Ranked variants of an antibody Fv against Salinicoccus TRAP

The starting design was a 223-residue antibody Fv, modelled against a set of strands and adjoining loops on the signal transduction protein TRAP from Salinicoccus. Every structure and effect described here was computed, and none was measured.

Target sequence: MILIDKDQNYRVIIKENFASIRTNTETKYYTIIENRGDIENSGYCVLNNVYVNEGMEGPFEARFLSRQSNLDTVDGYKALRVMKSESDAYYVILSLWEEEEDFHNWQNSTQYQSTHKKRGTQSGLDRDVVDRAQSFNFRFSLGGE

Starting design: VH: QVQLQESGPGLVKPSETLSLTCTVSGFSITNDLWHWVRQAPGKGLEWLGVITSRGGTHYNTPFTSRLTISVDTSKNQFSLKLSSVTAADTAVYYCARFSDTDPDHWGQGTLVTVSS VL: EIVLTQSPDFQSVTPKEKVTITCRASQSVDKYLHWYQQKPDQSPKLLIKHASTLESGIPSRFSGSGSGTDFTLTINSLEAEDAATYYCQQDYDLDLTFGQGTKLEIK

Predicted starting complex, target first:
């Protein structure tokens, strides 16, 4: 399965539990450790690149797995892949959405809850586990050749 | 400087398991991708599969039920096991490292003959 | 599976002549096509990466061109040492594939 950015800046290739992400400058490889939903080359793709501190892989994987069931009930959610980098400290959380707006609606709802109802440490995303300053995401519409 | 060397039995009986080891020297196998490729006598090159230093694998489709690639980072080695072999598995087996930025490295190849 | 079809399968060639080998992919591989040379009883040797980038130490008489589905390896003045089998290989997909090979012999 190949996910192609409509603007041709990103290409994600997934076969069984092995994946690659190609940009204009590099190719990085990943082992897929969690699968939800079916991948197809349509809709909106979000690649959340999470930097996990050395030695914190176990805590990250355990805490993340306990949270991913929340996405199963979100409008417009299609698929999730948790991908562990083969070359560095990153994990990529790939999420696939029917439309860009569906992702933004979910993100705004999550931010609202974080801002108003929860102040303490987030499960599996504590600064002891994740380096947020080195974490980033890519977002793109699918439909390239 | 970087060297890859295949080792293992040169003769394997039909229905048994072909087992090879690639020893890497002059370079650590951590943070890289390691491949097995074979070439039947008089035939072309056939990619078998790849392993990462963390044990992630991807196999060429015809081999998914018979092929196991493994890595031992403490020995700087990765290995191939191919079960239920037939005469069609007679080939020179190469281990290799491919890179976008660095030169390729190939082992010298080792012939494995499947015969009674 | 991405199938690579080379042409010709075999060519007998006079020294100093220009040689052209083609590789056609069954679907686009963008620039992710590479050329290898293999002499008898030797491991393959990378000549050209990413369609057109000449590897360090490879003679300048070798060049590559193309993108997408149609690729060409050119030897612009064949030397006796260039007698070998040539393979194209793609790593656009996670399933790496090789062309069937083109054998060059010297007349």
């Amino acid at each position: 399965m190949i996910l192609i950015d409509k603007d041709q800046n990103y290409r994600v290739i997934i076969k069984e539990n092995f994946a690659s992400i190609r940009t204009n400058t590099e190719t990085k490889y990943y082992t897929i450790i969690e699968n939800r939903g079916d991948i197809e080359n349509s809709g909106y793709c979000v690649l959340n690149n999470v930097y996990v501190n050395e030695g914190m892989e176990g805590p990250f994987e355990a805490r993340f797995l306990s949270r991913q069931s929340n996405l199963d009930t979100v409008d417009g959610y299609k698929a999730l892949r948790v991908m562990k980098s083969e070359s560095d400290a990153y994990y990529v959380i790939l999420s696939l959405w029917e439309e860009e707006e569906d992702f933004h609606n979910w993100q705004n709802s999550t931010q609202y809850q974080s801002t108003h109802k929860k102040r303490g440490t987030q499960s599996g995303l504590d600064r002891d586990v994740v380096d947020r300053a080195q974490s980033f995401n890519f977002r793109f519409s699918l439909g390239g050749e | 400087q970087v060297q890859l060397q295949e080792s293992g039995p040169g003769l394997v009986k039909p229905s048994e398991t072909l087992s090879l080891t690639c020893t890497v020297s002059g370079f650590s196998i951590t943070n890289d991708l390691w491949h097995w490729v074979r070439q039947a006598p008089g035939k072309g090159l056939e990619w078998l599969g790849v392993i990462t230093s963390r044990g992630g694998t991807h196999y060429n489709t015809p081999f998914t039920s018979r092929l196991t690639i493994s890595v031992d980072t403490s020995k700087n080695q990765f290995s191939l096991k191919l079960s239920s072999v037939t005469a069609a598995d007679t080939a020179v087996y190469y281990c290799a490292r491919f890179s976008d930025t660095d030169p390729d490295h190939w082992g010298q190849g080792t012939l494995v003959t499947v015969s009674s | 599976e991405i199938v690579l079809t080379q042409s010709p399968d075999f060519q007998s060639v006079t020294p100093k002549e220009k040689v052209t080998i083609t590789c056609r992919a069954s679907q686009s591989v963008d620039k992710y096509l590479h050329w290898y040379q293999q002499k008898p009883d030797q491991s393959p040797k990378l000549l050209i990466k990413h369609a057109s980038t000449l590897e360090s130490g490879i003679p300048s008489r070798f060049s590559g061109s193309g993108s997408g589905t149609d690729f060409t390896l050119t030897i612009n003045s064949l030397e006796a040492e260039d007698a070998a089998t040539y393979y194209c290989q793609q790593d656009y997909d996670l399933d790496l594939t090789f062309g069937q090979g083109t054998k060059l012999e010297i007349k």

Binder residues carry H: for the heavy chain or L: for the light, numbered sequentially along each chain; residues without a prefix are the target's. At the centre, H:Leu33, H:Val50, H:His58 and L:Leu94 covered a patch around Phe18 and Tyr29. On one side, CDR-H2 reached the stretch from Lys84 to Asp88. On the other, light-chain aspartates and tyrosines met the basic Arg11, Lys15 and Arg22. Each mutant was made from, and compared with, the best design so far, called the template.

The first mutant combined H:p.Asn31Asp and L:p.Tyr92Thr. H:Asn31, in CDR-H1, had grazed Glu86 and Ser87, while L:Tyr92, in CDR-L3, had packed against and hydrogen-bonded to Arg11, its backbone bonding to Arg22. In the prediction, the pair appeared to compromise binding. No reliable pose emerged; either an acid near Glu86 or the missing ring at Arg11 could have been responsible.

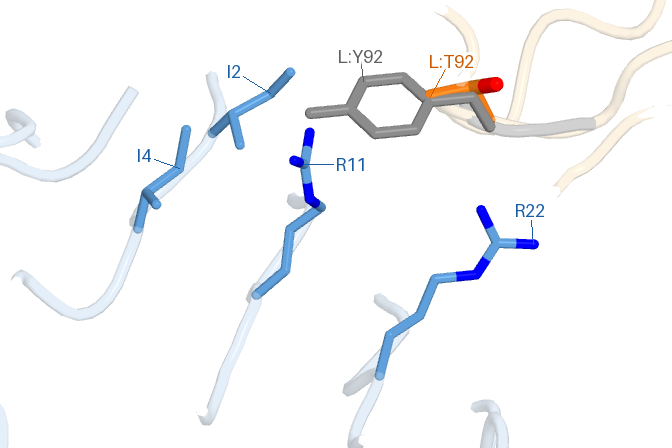
L:p.Tyr92Thr near Arg11 and Arg22, with the old side chain gray, the new one orange and target residues blue. In every panel, a dashed line is a polar contact in that particular model; the text counts only contacts that most of the models share.

L:p.Tyr32Gly and L:p.Asp95Phe replaced a CDR-L1 ring that had rested on Arg22 and a CDR-L3 acid that had formed a salt bridge with Lys15. The predicted change in binding was a decrease. The complex could not be modelled with confidence, but each swap removed a partner for a basic side chain, and either may have mattered.

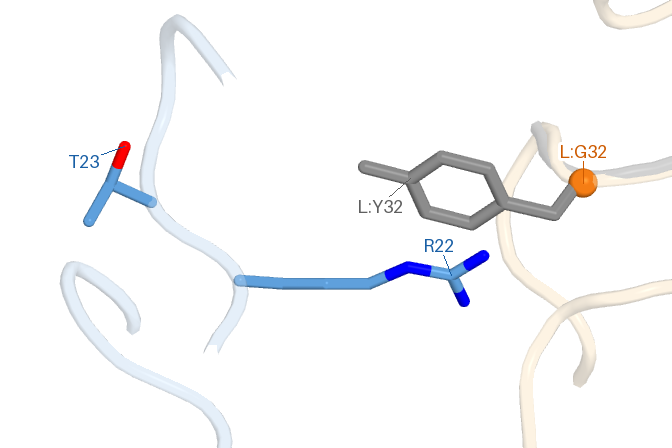
L:p.Tyr32Gly laid onto the earlier design's pose, beside Arg22 and Thr23.

L:p.Tyr32Val changed only the ring lying against Arg22. With it, the binder was expected to bind less tightly. Its placement was again uncertain. A short, branched valine probably could not replace the flat aromatic face that tyrosine offers to an arginine.

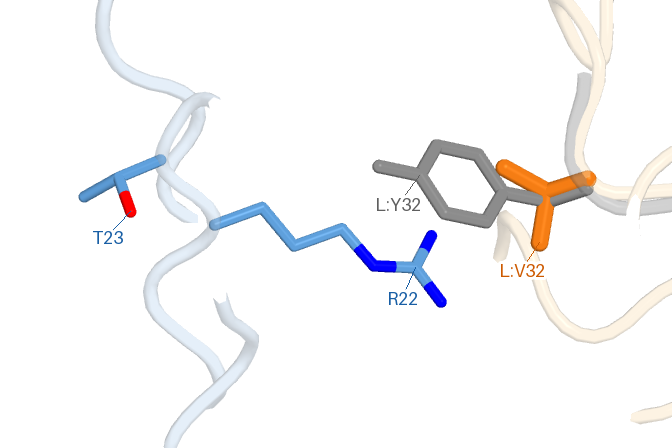
L:p.Tyr32Val overlaid on the earlier design's pose, with Arg22 and Thr23.

H:p.Asn31Gly came with H:p.Arg54His. The asparagine had only brushed the target. H:Arg54, in CDR-H2, had leaned on Glu86 and bonded to the backbone of Ser85 and Asp88, with its positive charge close to that of Lys84. Predicted recognition of the target was better, and this mutant became the template. H:His54 nestled against Thr31, Lys84 and Glu86 and hydrogen-bonded to Glu86, while H:Gly31 stayed peripheral. H:Leu33 reached Phe18, H:Thr52 bonded to Thr31 and the H:Ser53 backbone to Glu86, although Lys15 lost its salt bridge with L:Asp93 and its packing with L:Asp95. A compact, largely neutral ring plausibly suited the space beside Lys84, but neither swap was tested alone.

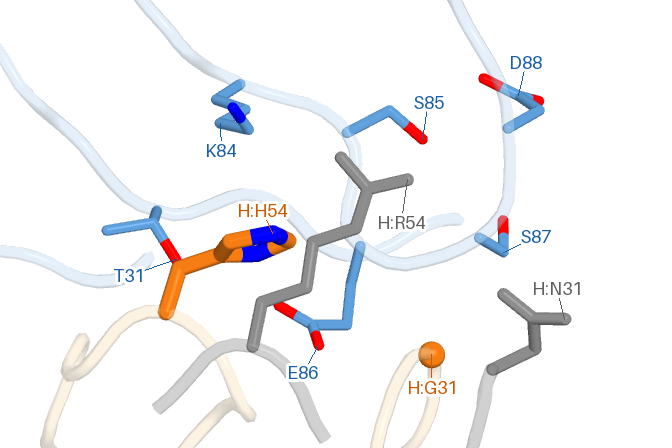
H:p.Arg54His and H:p.Asn31Gly, with Thr31 and the stretch from Lys84 to Asp88.

H:p.His54Tyr put a larger ring where histidine had touched Thr31, Lys84 and Glu86. It left the binder about equally potent at binding in the model, and the template was kept. Tyrosine still lay against Lys84 and Glu86 but lacked the Thr31 contact and the hydrogen bond, suggesting that ring packing mattered more here than that particular bond.

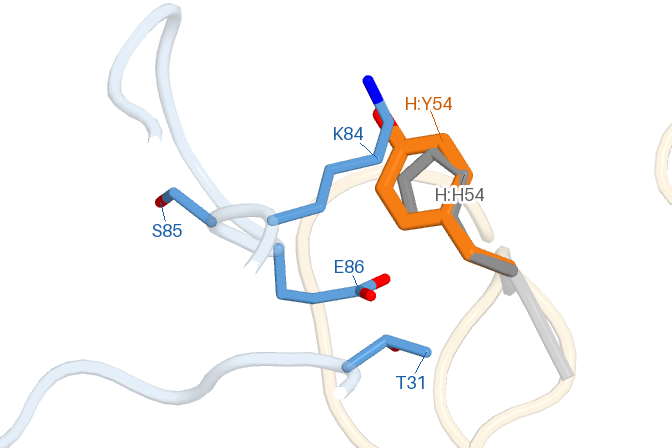
H:p.His54Tyr among Thr31, Lys84, Ser85 and Glu86.

H:p.Asp32Asn exchanged an acid for its amide at a CDR-H1 position that had scarcely reached Glu86. The calculation suggested better binding, and the swap was carried forward. The backbones of H:Asn32 and H:Gly31 both now hydrogen-bonded to Glu86, while H:Thr52 gave up its own bond to that residue. Removing a negative charge likely made it easier for the loop to sit beside the glutamate.

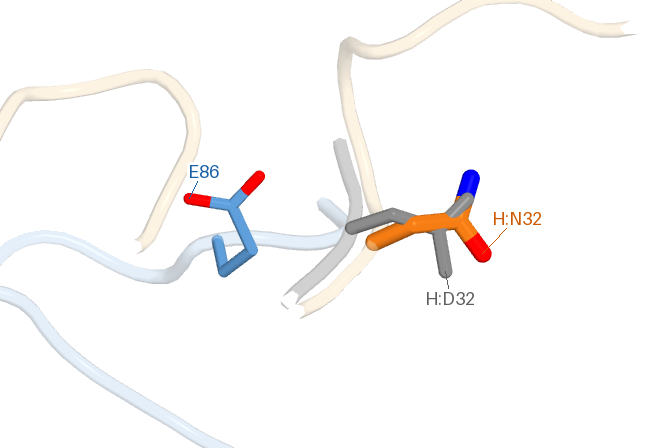
H:p.Asp32Asn next to Glu86.

H:p.Gly31Glu added a side chain where glycine had bonded to Glu86 through its backbone. As modelled, the swap appeared to weaken binding. H:Glu31 made only marginal contact with Glu86, the neighbouring H:Asn32 bond disappeared, and H:His58 came off Phe18. Repulsion between the two glutamates was a likely cause, consistent with the earlier mutant carrying aspartate here, though the loss of glycine's flexibility may also have counted.

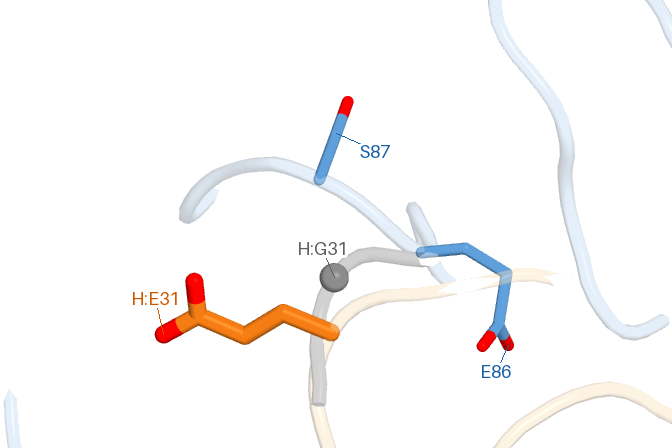
H:p.Gly31Glu beside Glu86 and Ser87.

H:p.Ser53Phe was paired with L:p.Tyr92Arg. H:Ser53, in CDR-H2, had bonded to Glu86 through both backbone and hydroxyl, and L:Tyr92 had bonded to Arg11 and Arg22. The computed change in binding was a large decrease. H:Phe53 kept only the backbone bond, and both CDR-H1 bonds to Glu86 were lost. L:Arg92 lay against the similarly charged Arg11. That repulsion may have outweighed gains that included a salt bridge from L:Asp93 to Arg11, but the phenylalanine's share could not be separated.

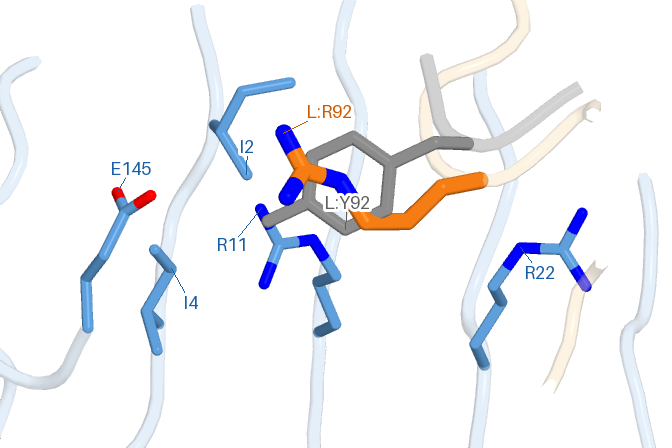
L:p.Tyr92Arg with Ile2, Ile4, Arg11, Arg22 and Glu145.

H:p.His58Trp and H:p.Asp100Leu altered a CDR-H2 histidine that had lain on Lys15 and Phe18 and a CDR-H3 aspartate that had hydrogen-bonded to Thr27. This mutant was expected to bind far less tightly. Tryptophan retained the histidine's partners and added Glu16, whereas leucine found no lasting contact, and L:Leu94 lost touch with Ser20. The missing Thr27 bond, or crowding by the larger ring, could have explained the drop.

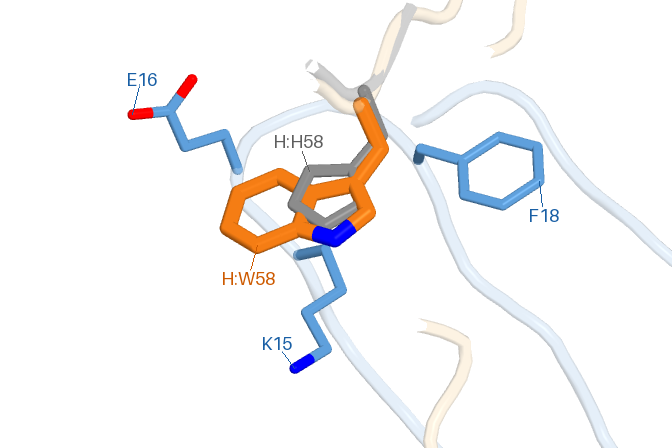
H:p.His58Trp against Lys15, Glu16 and Phe18.

H:p.Leu33Lys accompanied H:p.His54Gln. H:Leu33, in CDR-H1, had packed against Phe18 and Tyr29, and H:His54 against Thr31, Lys84 and Glu86. Modelled recognition was much poorer, and there was no dependable pose to inspect. Burying a lysine's charge against two aromatic rings would probably be costly, although the loss of the histidine ring may have contributed.

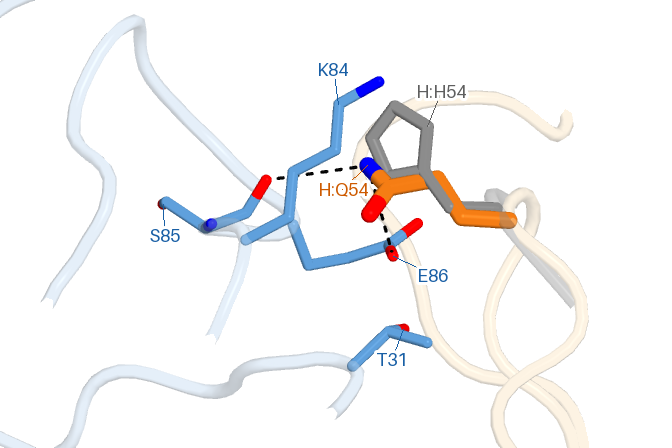
H:p.His54Gln with Thr31, Lys84, Ser85 and Glu86.

H:p.Thr52Arg and H:p.Asp100Glu lengthened two side chains. H:Thr52, in CDR-H2, had sat against Phe18 and Glu86 and bonded to Thr31; H:Asp100 had bonded to Thr27. The swaps rendered the Fv a less potent binder in the prediction. It also took a different pose, with H:Arg52 bonding to the Ile33 backbone and touching Glu34 and Leu65, and H:Glu100 meeting Arg67, Gln68 and Ser69. The move suggested that the original site could not readily accommodate one or both longer residues.

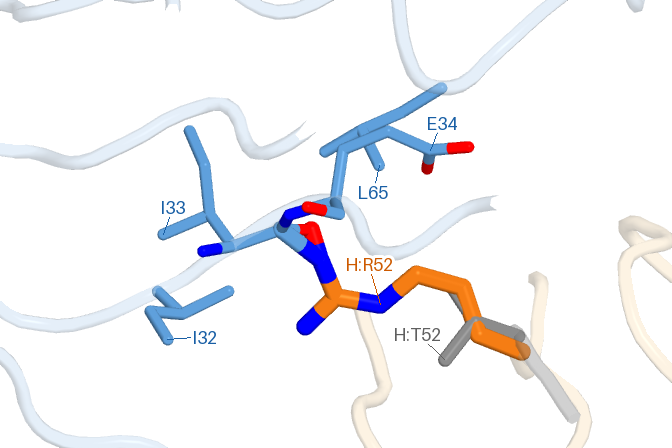
H:p.Thr52Arg near Ile32, Ile33, Glu34 and Leu65, with the old binder laid onto the new pose.

H:p.Ser53Thr and L:p.Tyr32Ile put branched side chains in place of the serine bonded to Glu86 and the tyrosine resting on Arg22. Modelling pointed to much poorer binding. H:Thr53 held Glu86 by its backbone alone, and the CDR-H1 bonds to that residue gave way to one from H:Thr52. L:Ile32 hardly reached Arg22, which also lost its bond to the L:Asp91 backbone. A loosened hold on Arg22 would fit the earlier valine result, without excluding an effect of the threonine.

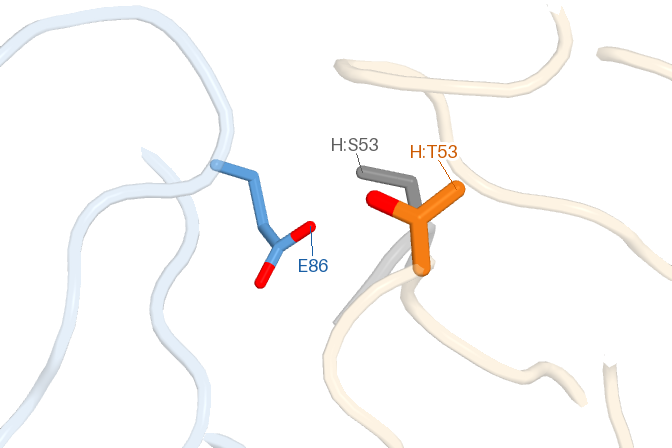
H:p.Ser53Thr beside Glu86.

H:p.Thr52Tyr and H:p.Thr57Ile changed two CDR-H2 threonines, the first in contact with Phe18, Thr31 and Glu86, the second bonded through its backbone to Asn17. By the calculation, binding appeared to suffer. H:Tyr52 spread over Phe18, Tyr29, Tyr30 and Glu86 and bonded to the target's backbone, but H:Ile57 only skimmed Asn17, H:Val50 left Phe18, and CDR-H1 lost its bonds to Glu86. The bulky tyrosine may have made its contacts at its neighbours' expense, or the Asn17 bond may have been missed.

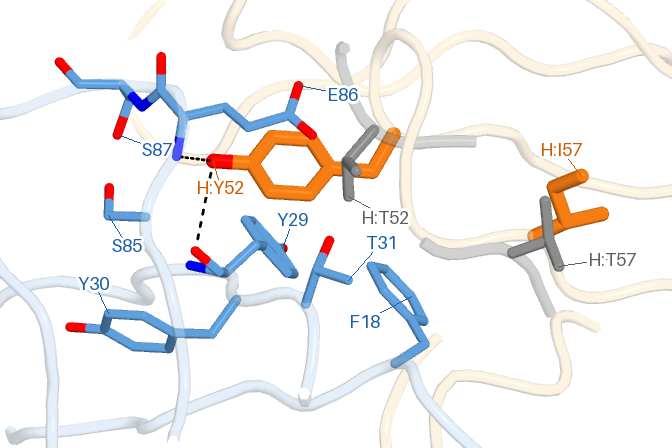
H:p.Thr52Tyr and H:p.Thr57Ile, with target residues including Phe18, Tyr29, Tyr30 and Glu86.

L:p.Tyr32Gln placed a flexible polar side chain where the ring had met Arg22. The predicted effect was a large fall in binding, and the Fv could not be placed reliably. Taken with the valine mutant, this suggested that neither polarity nor hydrophobicity alone could stand in for the aromatic ring.

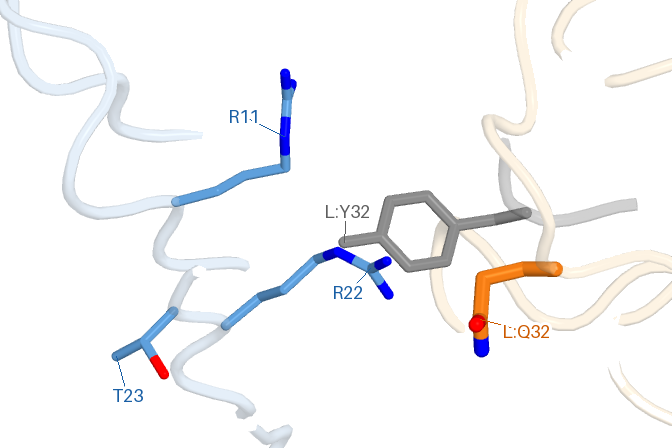
L:p.Tyr32Gln with Arg11, Arg22 and Thr23.

L:p.Tyr32Phe and L:p.Tyr92Arg changed both the tyrosine lying on Arg22 and the one bonded to Arg11 and Arg22. The binder was expected to hold the target far less tightly. Phenylalanine preserved the packing on Arg22. L:Arg92 again sat against Arg11, this time without the backbone bond to Arg22, and H:His54 lost its packing on Glu86. The salt bridge from L:Asp93 to Arg11 reappeared. Two steep predicted losses sharing L:Arg92 made charge repulsion the leading explanation, though that swap was never isolated.

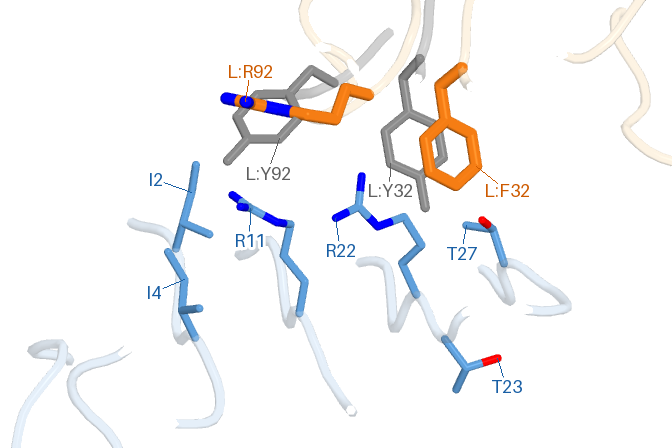
L:p.Tyr92Arg and L:p.Tyr32Phe, with target residues including Arg11, Arg22, Thr23 and Thr27.

H:p.Ser53Lys and H:p.Thr57Ser replaced the serine that had bonded to Glu86 and the threonine whose backbone had bonded to Asn17. Computed recognition was better, and the mutant became the template. H:Ser57 kept the Asn17 bond, while new backbone bonds joined H:Gly55 to Asn17 and H:Gly56 to Thr31. H:Thr52 regained its bond to Glu86 as those from H:Gly31 and H:Asn32 were lost. H:Lys53 only brushed Glu86, so its direct contacts did not explain the gain. Longer-range attraction to the glutamate, or closer seating of CDR-H2 with the smaller serine, may have helped.

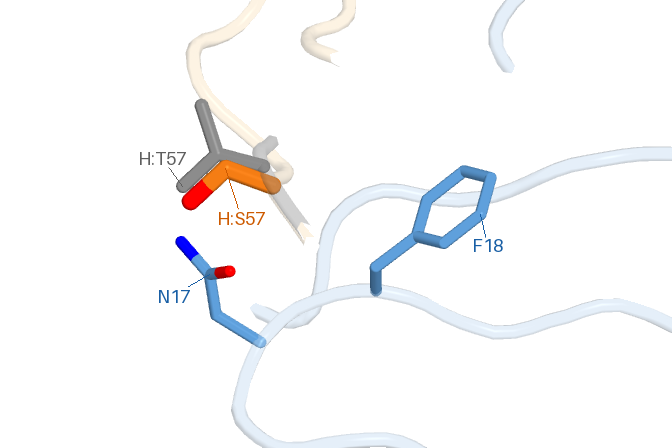
H:p.Thr57Ser beside Asn17 and Phe18.

That mutant was the best design overall, with a confidently modelled interface and predicted binding far better than the start's. It carried H:p.Asn31Gly, H:p.Asp32Asn, H:p.Ser53Lys, H:p.Arg54His and H:p.Thr57Ser, with the light chain unchanged.

Final design: VH: QVQLQESGPGLVKPSETLSLTCTVSGFSITGNLWHWVRQAPGKGLEWLGVITKHGGSHYNTPFTSRLTISVDTSKNQFSLKLSSVTAADTAVYYCARFSDTDPDHWGQGTLVTVSS VL: EIVLTQSPDFQSVTPKEKVTITCRASQSVDKYLHWYQQKPDQSPKLLIKHASTLESGIPSRFSGSGSGTDFTLTINSLEAEDAATYYCQQDYDLDLTFGQGTKLEIK

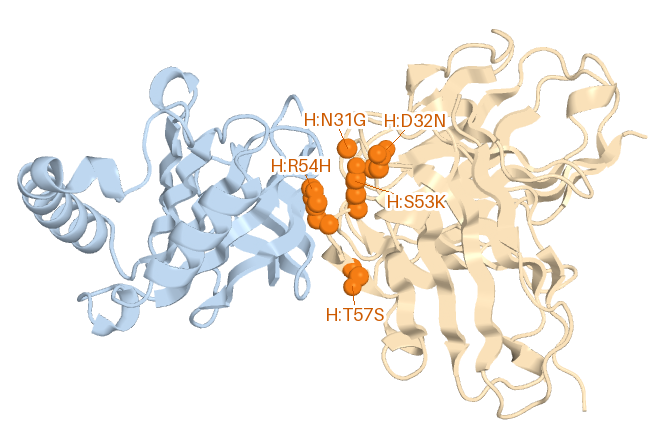
The whole final complex, with the target pale blue, the binder pale orange and side chains that differ from the start as orange spheres.

Taken together, the predictions favored a closely fitted centre, with H:Leu33, H:Val50, H:Thr52, H:His58 and L:Leu94 around Phe18, H:Leu33 and H:Ser99 on Tyr29, and H:Asp100 bonded to Thr27. Mutants that brought positive charge or extra bulk here ranked lower, even when the new side chain touched more of the target, though each carried a second swap.

Near Lys84 and Glu86, they favored a largely neutral ring at H:54, either histidine or tyrosine, and no acid at H:31 or H:32, where glycine and asparagine served. Lysine at H:53 and serine at H:57 were supported only as a pair, with the CDR-H2 backbone bonding to Asn17 and Thr31. Glu86 changed partners among the better designs, so the charge around it seemed to matter more than any single hydrogen bond.

On the basic side, the predictions favored keeping tyrosine at L:32 against Arg22 and at L:92 against Arg11, with the L:Asp91 backbone bonded to Arg22 and L:Asp95 paired with Lys15. The clearest things to avoid there were a non-aromatic residue at L:32 and, on the evidence of paired swaps, a positive charge facing Arg11.